The target is dTDP-4-dehydrorhamnose 3,5-epimerase, an enzyme of rhamnose biosynthesis. The site lies near its C-terminus and consists of loops and a short helix.

Target sequence: MNIIKTEIPDVLIFEPKVFGDDRGFFMESFNQRIFNEAVGKEVNFIQDNHSKSSKNVLRGLHYQLQPYAQGKLVRCVVGEVFDVAVDIRKDSPNYGKWVGVHLSAENKKQLWIPEGFAHGFYVLSDTAEFVYKTTNYYSPEHERSILWSDSELNIEWPVSPDCSPSLSSKDLAGKAFKDSDY

The starting design is a helical minibinder of 72 residues: QDDDEEEEELNKALAANIRSALKLVREAEKAAKKKKKKPKFNGRLQLRAYLKQIKGNPALAPLYKAIKKALR

Predicted complex (target, then binder):
């Protein structure tokens, strides 16, 4: 397992060691001991999620309010996405900064998005299957959206000039970053 | 009944965000025109995303038309 620090130190990229030949590959996609050591604390994943999205789908930016905040370990098992984490912790030195990472079936990268971050992704391939572990259960009453196109965040989504992102109405109704209530 | 209230609240939030987006696009394009530079903020991209999502929504039809006019 190779661990890469991002511009926001709490956000980590995990690269599994891949063993393969003409028949296929094997990787240890998650190891609790290695993960806890890399993060520097015990992290308990209690829910796994799997989604499929078509090209140009954009989901985010999502978080859950405390005490239902979620850490997420995310990866793309089919296709490719541009994955974003935004630091929404008001007392953080990185408050309002974001990291964007390409996650794909080919690169096998995983992104650790701690509690106190908003998360979103944009589908670059014809389809993407996105798999992730969370540290807390889904709580619809605590779920919030920050606007994907927020002008203060100024996230550089890699949308081709001839493409239009497809978002849900809830995500398009997301709050401005400055008005978010984490 | 709760679904109707949620939809009405959602449409109000969308309308507010669309009006804000239209204002930001107007301001950014005016500023870029004065400097003869491409706008830093890709406001047309966000307007296209709204247009795509609200097509055929009668509660937002006036804003749909306003977006189409802004994108001409």
């Amino acid at each position: 397992m190779n661990i890469i620090k991002t511009e926001i130190p709490d956000v980590l990229i995990f690269e599994p060691k891949v063993f393969g030949d003409d028949r296929g590959f094997f990787m240890e996609s998650f190891n609790q001991r290695i993960f806890n050591e890399a993060v520097g604390k015990e992290v308990n994943f209690i829910q796994d999620n799997h989604s499929k999205s078509s090209k140009n789908v954009l989901r985010g930016l999502h978080y859950q309010l405390q005490p239902y905040a979620q850490g997420k370990l995310v990866r793309c098992v089919v296709g490719e996405v541009f994955d974003v984490a935004v630091d929404i912790r008001k007392d953080s030195p990185n408050y309002g900064k974001w990291v964007g990472v390409h996650l794909s079936a080919e690169n096998k990268k995983q992104l650790w998005i701690p509690e106190g971050f908003a998360h979103g992704f944009y589908v670059l391939s014809d389809t993407a299957e996105f798999v992730y572990k969370t540290t807390n259960y889904y709580s619809p009453e605590h779920e919030r959206s920050i606007l994907w196109s927020d002008s203060e965040l100024n996230i550089e989504w890699p949308v081709s000039p001839d493409c239009s992102p497809s978002l849900s109405s809830k995500d398009l109704a997301g709050k401005a970053f400055k008005d978010s209530d984490y | 009944q709760d679904d109707d209230e949620e939809e009405e609240e959602l449409n109000k939030a969308l309308a507010a965000n669309i009006r804000s987006a239209l204002k930001l696009v107007r301001e950014a394009e005016k500023a870029a025109k004065k400097k003869k530079k491409k706008p830093k903020f890709n406001g047309r991209l966000q307007l296209r995303a709204y247009l795509k999502q609200i097509k055929g929504n009668p509660a937002l039809a006036p804003l749909y038309k306003a977006i189409k006019k802004a994108l001409r």

All structures are computed, and each change in binding reflects how a prediction model rates the variant's interface, with nothing measured. Mutations always belong to the binder, while residues numbered above 72 belong to the target. The starting design is the first running best.

## Variant 1

Problem: What happens when p.Phe41Thr in a loop joins p.Gln46Thr, p.Lys52Gly and p.Gln53Trp in helix 2?

Solution: Computed binding goes down sharply. Originally, Phe41 rests on target Ser151, while Gln46, Lys52 and Gln53 hydrogen-bond to target serines. The variant cannot be placed reliably, so its contacts are unknown and no single mutation takes the blame.

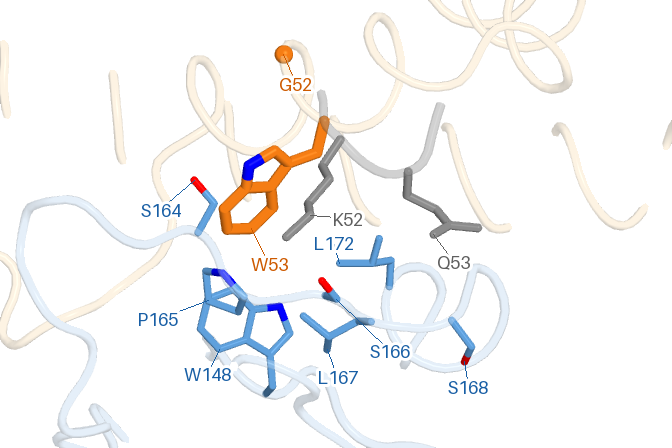
Mutations p.Gln53Trp and p.Lys52Gly are overlaid on the earlier pose near Ser166 and Leu172, with old side chains gray, new ones orange and target residues blue. The close-ups each come from a single predicted structure, whose polar contacts are dashed; some don't hold up in repeat predictions, and the text doesn't count them.

## Variant 2

Problem: How does p.Gln46Leu in helix 2 fare alone?

Solution: It is predicted to bind more weakly. Leucine still lies against target Trp148 and Ser149 but lacks the amide that hydrogen-bonds to Ser149, suggesting that packing alone is insufficient here. Binder Arg48 also loses its bond to Ser164.

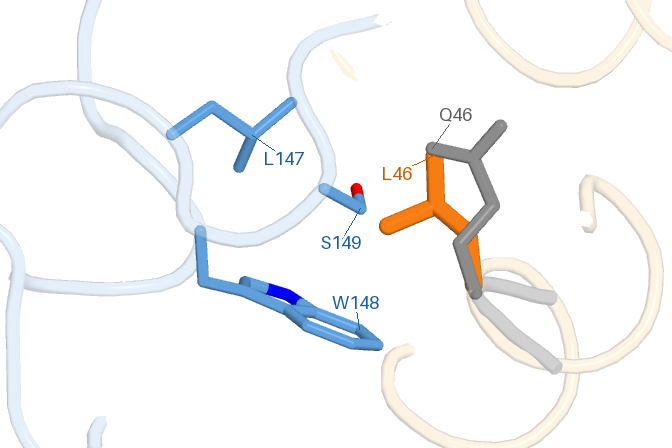
Mutation p.Gln46Leu appears beside target Trp148 and Ser149.

## Variant 3

Problem: What follows from p.Leu10Ala in helix 1 with p.Leu45Val, p.Tyr50Leu and p.Lys52Pro in helix 2?

Solution: The result is a large predicted loss. Val45 and Leu50 preserve their predecessors' packing, but Ala10 no longer reaches target Ser169, and positions 48, 50 and 52 lose their hydrogen bonds. Proline may distort helix 2, though its effect is not isolated.

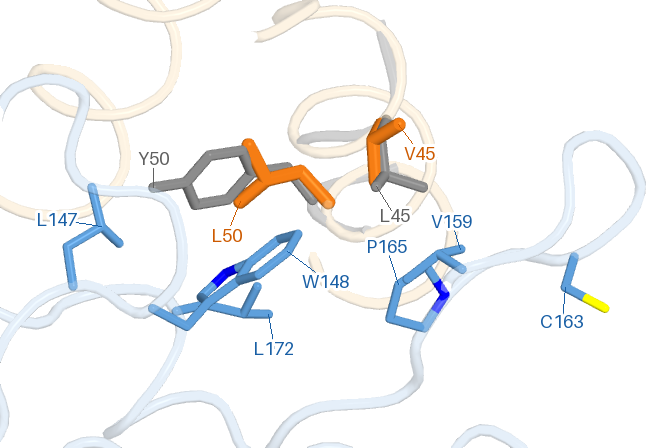
Mutations p.Leu45Val and p.Tyr50Leu are shown with target Trp148, Val159 and Leu172.

## Variant 4

Problem: Does p.Phe41Tyr in the loop help alongside p.Arg48Tyr, p.Ala49Gly and p.Gln53Met in helix 2?

Solution: The combination underperforms badly in silico. Tyr41 leaves target Ser151, Tyr48 and Met53 lack the earlier hydrogen bonds, and binder Leu45 slips off Trp148 and Val159. New backbone bonds from Gly49 and Leu45 to Ser164 apparently cannot compensate.

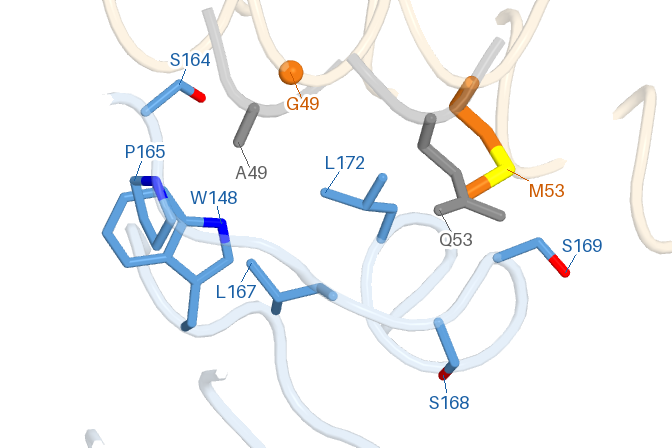
Mutations p.Gln53Met and p.Ala49Gly appear with target Trp148, Ser164 and Ser169.

## Variant 5

Problem: What about p.Leu10Ile in helix 1 with p.Arg48Phe, p.Ala49Gly and p.Lys52Tyr in helix 2?

Solution: This variant is predicted to bind far more weakly, and its placement is uncertain. Aromatic rings replace side chains that bond to target Cys163, Ser164 and Ser166. Glycine removes the methyl group resting on Trp148 and may loosen the helix.

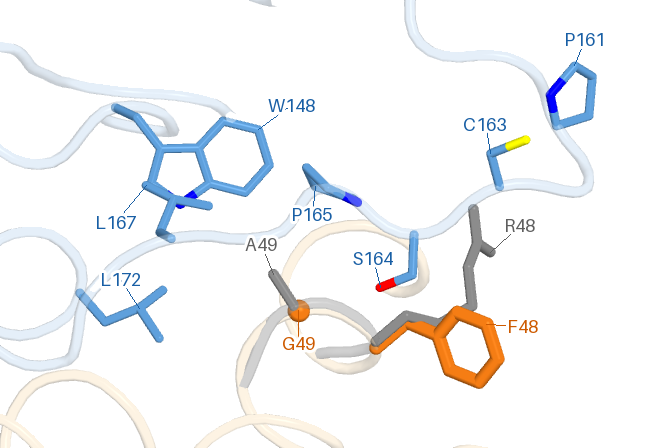
Mutations p.Arg48Phe and p.Ala49Gly are drawn with target Trp148, Cys163 and Ser164.

## Variant 6

Problem: What does p.Arg48Asn in helix 2 do by itself?

Solution: Computed binding holds about level, and the mutation is not kept. The shorter asparagine only grazes target Ser164, giving up arginine's bonds to it and to the Cys163 backbone. Those bonds therefore seem dispensable.

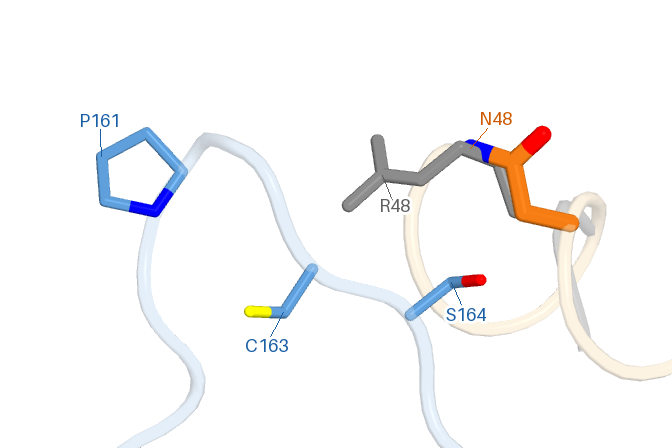
Mutation p.Arg48Asn appears near target Cys163 and Ser164.

## Variant 7

Problem: How do p.Ala13Glu, p.Ser20Gln and p.Glu27Gln in helix 1 fare with p.Ala70Gln in helix 3?

Solution: Predicted binding is essentially unchanged, so the starting design stays. Position 13 brushes target Ala173 before and after, and the other three make no lasting contact, which probably explains the tolerance.

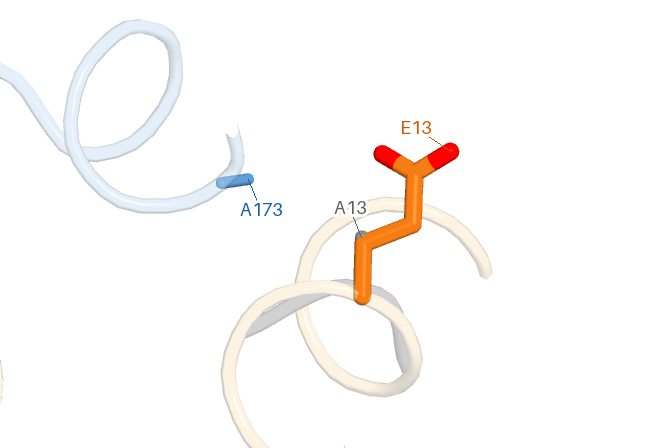
Mutation p.Ala13Glu is shown beside target Ala173.

## Variant 8

Problem: What is the effect of p.Leu24Glu in helix 1?

Solution: Computed binding goes up, and this becomes the running best. Leucine and glutamate both merely skim target Ser151, so their contacts do not explain the gain. A charged side chain may suit this edge of the interface better than a greasy one.

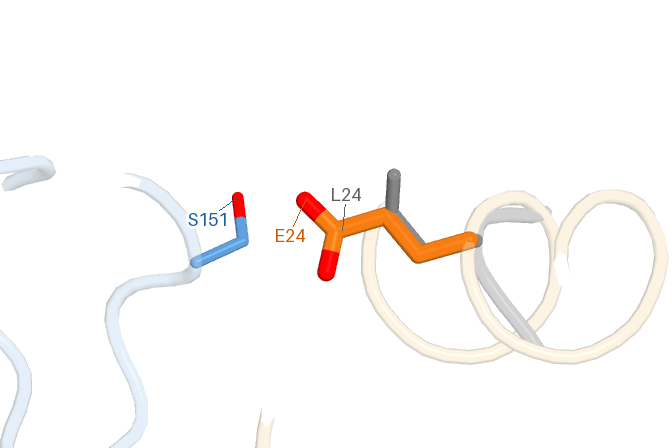
Mutation p.Leu24Glu is drawn next to target Ser151.

## Variant 9

Problem: With Glu24 in place, what comes of p.Ala13Leu and p.Asn17Glu in helix 1 plus p.Tyr50Phe and p.Gln53Lys in helix 2?

Solution: A steep predicted loss follows, with no dependable pose. In the running best, Asn17 bonds to the backbone of target Leu172 and Gly174, Tyr50 to that of Leu172, and Gln53 to Ser169. Glutamate cannot donate hydrogen bonds as asparagine does, which is one possible cause.

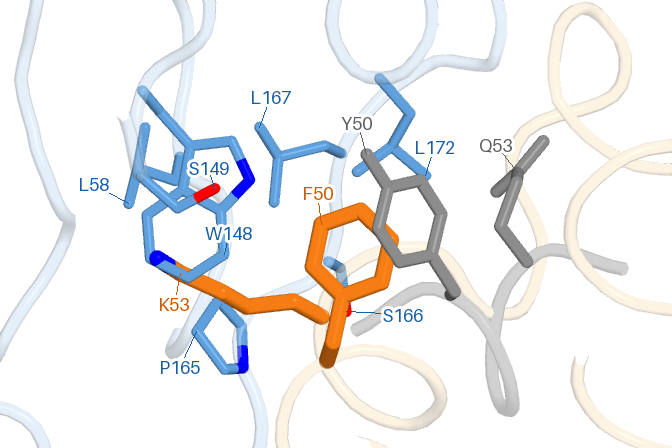
Mutations p.Gln53Lys and p.Tyr50Phe are superimposed on the earlier pose near target Leu167 and Leu172.

## Variant 10

Problem: How do p.Leu14Met and p.Asn17His in helix 1 combine with p.Leu45Gln and p.Tyr50Ser in helix 2?

Solution: Computed binding goes far down. Met14 keeps leucine's contacts, but His17 retains the backbone bond only to target Gly174. Gln45 loses Trp148 and Pro165, and little Ser50 hardly reaches Leu172. Poorer cover of these hydrophobic residues plausibly contributes.

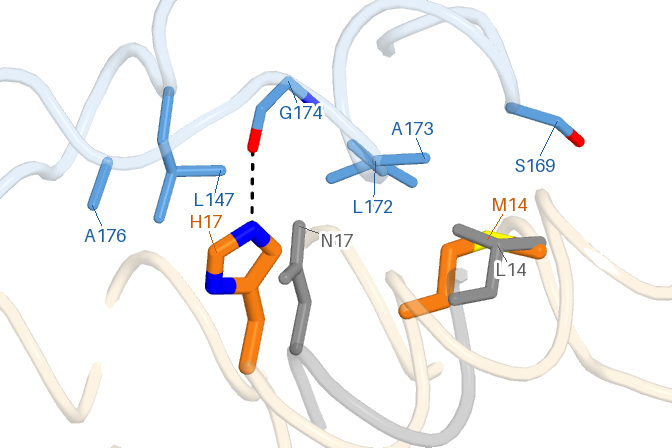
Mutations p.Asn17His and p.Leu14Met appear with target Leu172, Ala173 and Gly174.

## Variant 11

Problem: Does p.Phe41Arg in the loop make a difference?

Solution: It roughly ties the running best in silico and is not adopted. Phe41, which now bonds through its backbone to target Asn154, gives way to an arginine that lightly brushes Val159 and Pro161. The ring appears unnecessary.

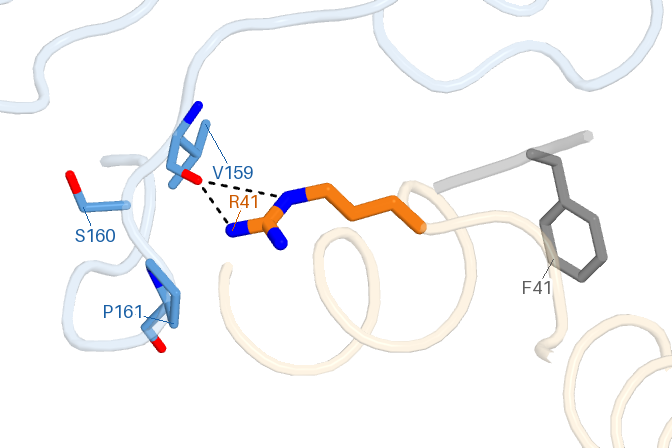
Mutation p.Phe41Arg is shown near target Val159 and Pro161, with the old binder overlaid on the new pose.

## Variant 12

Problem: What results from p.Glu24Tyr in helix 1, p.Phe41Leu in the loop, and p.Leu45Gln and p.Tyr50Asp in helix 2?

Solution: The variant greatly underperforms in silico, and no trustworthy pose emerges. Polar groups replace side chains that cover target Trp148, Val159, Pro165 and Leu172, where burying them would probably be costly. The favorable Glu24 also disappears.

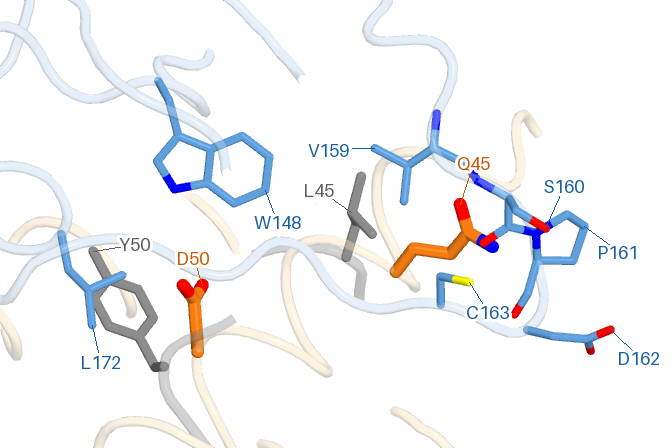
Mutations p.Leu45Gln and p.Tyr50Asp are drawn with target Trp148, Val159 and Leu172.

## Variant 13

Problem: What happens with p.Leu14Met in helix 1, p.Lys35Gly in the loop, and p.Tyr50Leu and p.Gln53His in helix 2?

Solution: This variant is predicted to bind more tightly and becomes the running best. His53 keeps glutamine's contacts and adds a hydrogen bond to the backbone of target Leu167. Leu50 gives up tyrosine's bond but still covers Leu172, Met14 preserves leucine's packing, and position 35 stays clear of the target. Binder Ala13 and Ala49 settle against Ala173 and Pro165, respectively. The new bond may help, but the four mutations cannot be credited separately.

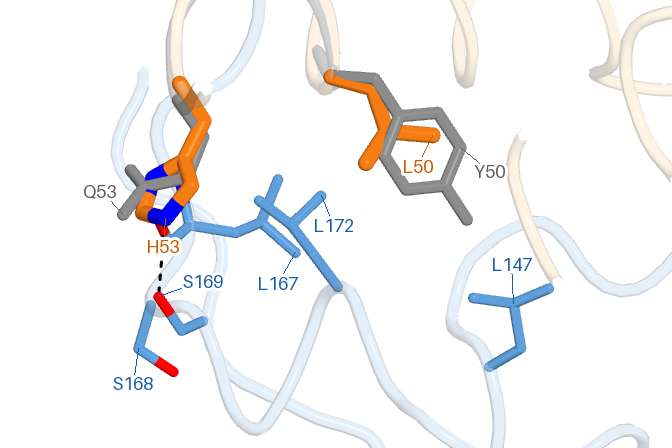
Mutations p.Gln53His and p.Tyr50Leu appear with target Leu167, Ser169 and Leu172.

## Variant 14

Problem: How does p.Leu10Ile in helix 1 fare with p.Gln46Met, p.Arg48Tyr and p.Ala49Gly in helix 2?

Solution: Computed binding goes down steeply. Ile10 loses target Lys170, Met46 loses Ser149, Tyr48 loses Cys163, and Gly49 no longer rests on Trp148 and Pro165. The binder's loop also drops its bonds to Asn154 and Ile155. The missing Ser149 bond echoes variant 2 and may be partly responsible.

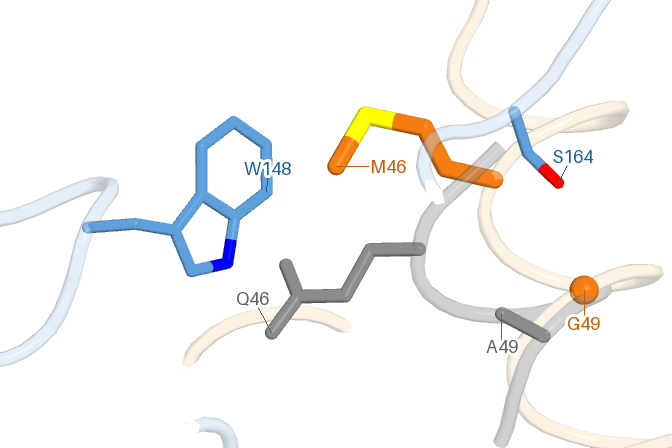
Mutations p.Gln46Met and p.Ala49Gly are shown near target Trp148 and Ser164, with the old binder superimposed on the new pose.

## Variant 15

Problem: What does p.Asp3Glu at the start of helix 1 do?

Solution: Predicted binding stays about the same, and the running best stands. The charge is conserved, and neither side chain holds a contact with the target.

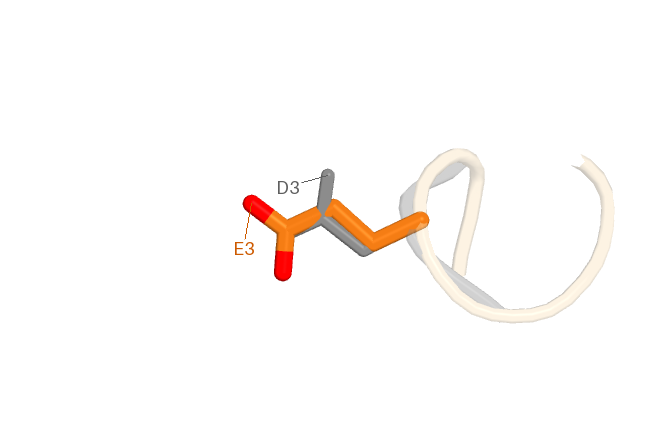
Mutation p.Asp3Glu is shown with no target residue close enough to draw.

## What the predictions favor

The overall best is variant 13, which carries p.Leu14Met, p.Leu24Glu, p.Lys35Gly, p.Tyr50Leu and p.Gln53His. Its interface is confidently modelled, and it is predicted to bind more tightly than the start.

Final sequence: QDDDEEEEELNKAMAANIRSALKEVREAEKAAKKGKKKPKFNGRLQLRALLKHIKGNPALAPLYKAIKKALR

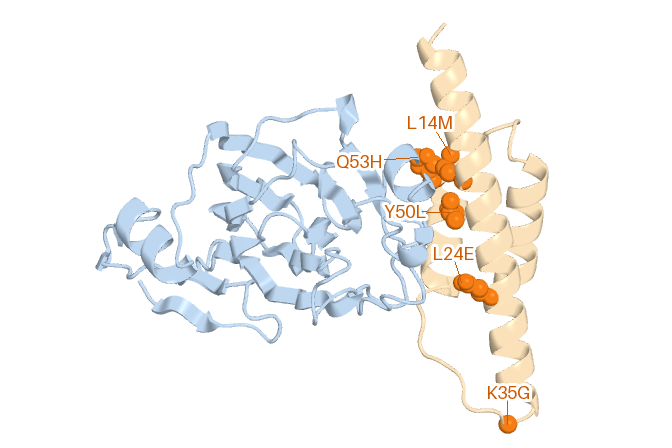
The final complex shows the target in pale blue and the binder in pale orange, with side chains that differ from the start as orange spheres.

The predictions favor hydrophobic cover at two target patches: binder Leu45 and Ala49 over Trp148, Val159 and Pro165, and binder Leu10, Met14 and Leu50 along the helix from Ser169 to Ala173. Around these, they favor side chains able to donate hydrogen bonds: Gln46 to Ser149, Asn17 to the Leu172 and Gly174 backbone, Lys52 to Ser164 and Ser166, and His53 to Leu167 and Ser169. Binder Glu6 adds a salt bridge to Lys170.

Single mutations support glutamine at 46 and glutamate at 24, and show some freedom at 41 and 48. Leucine at 46 is disfavored. Polar residues at 45 and 50, and glycine or proline within helix 2, also seem worth avoiding, although that evidence comes only from combined mutations.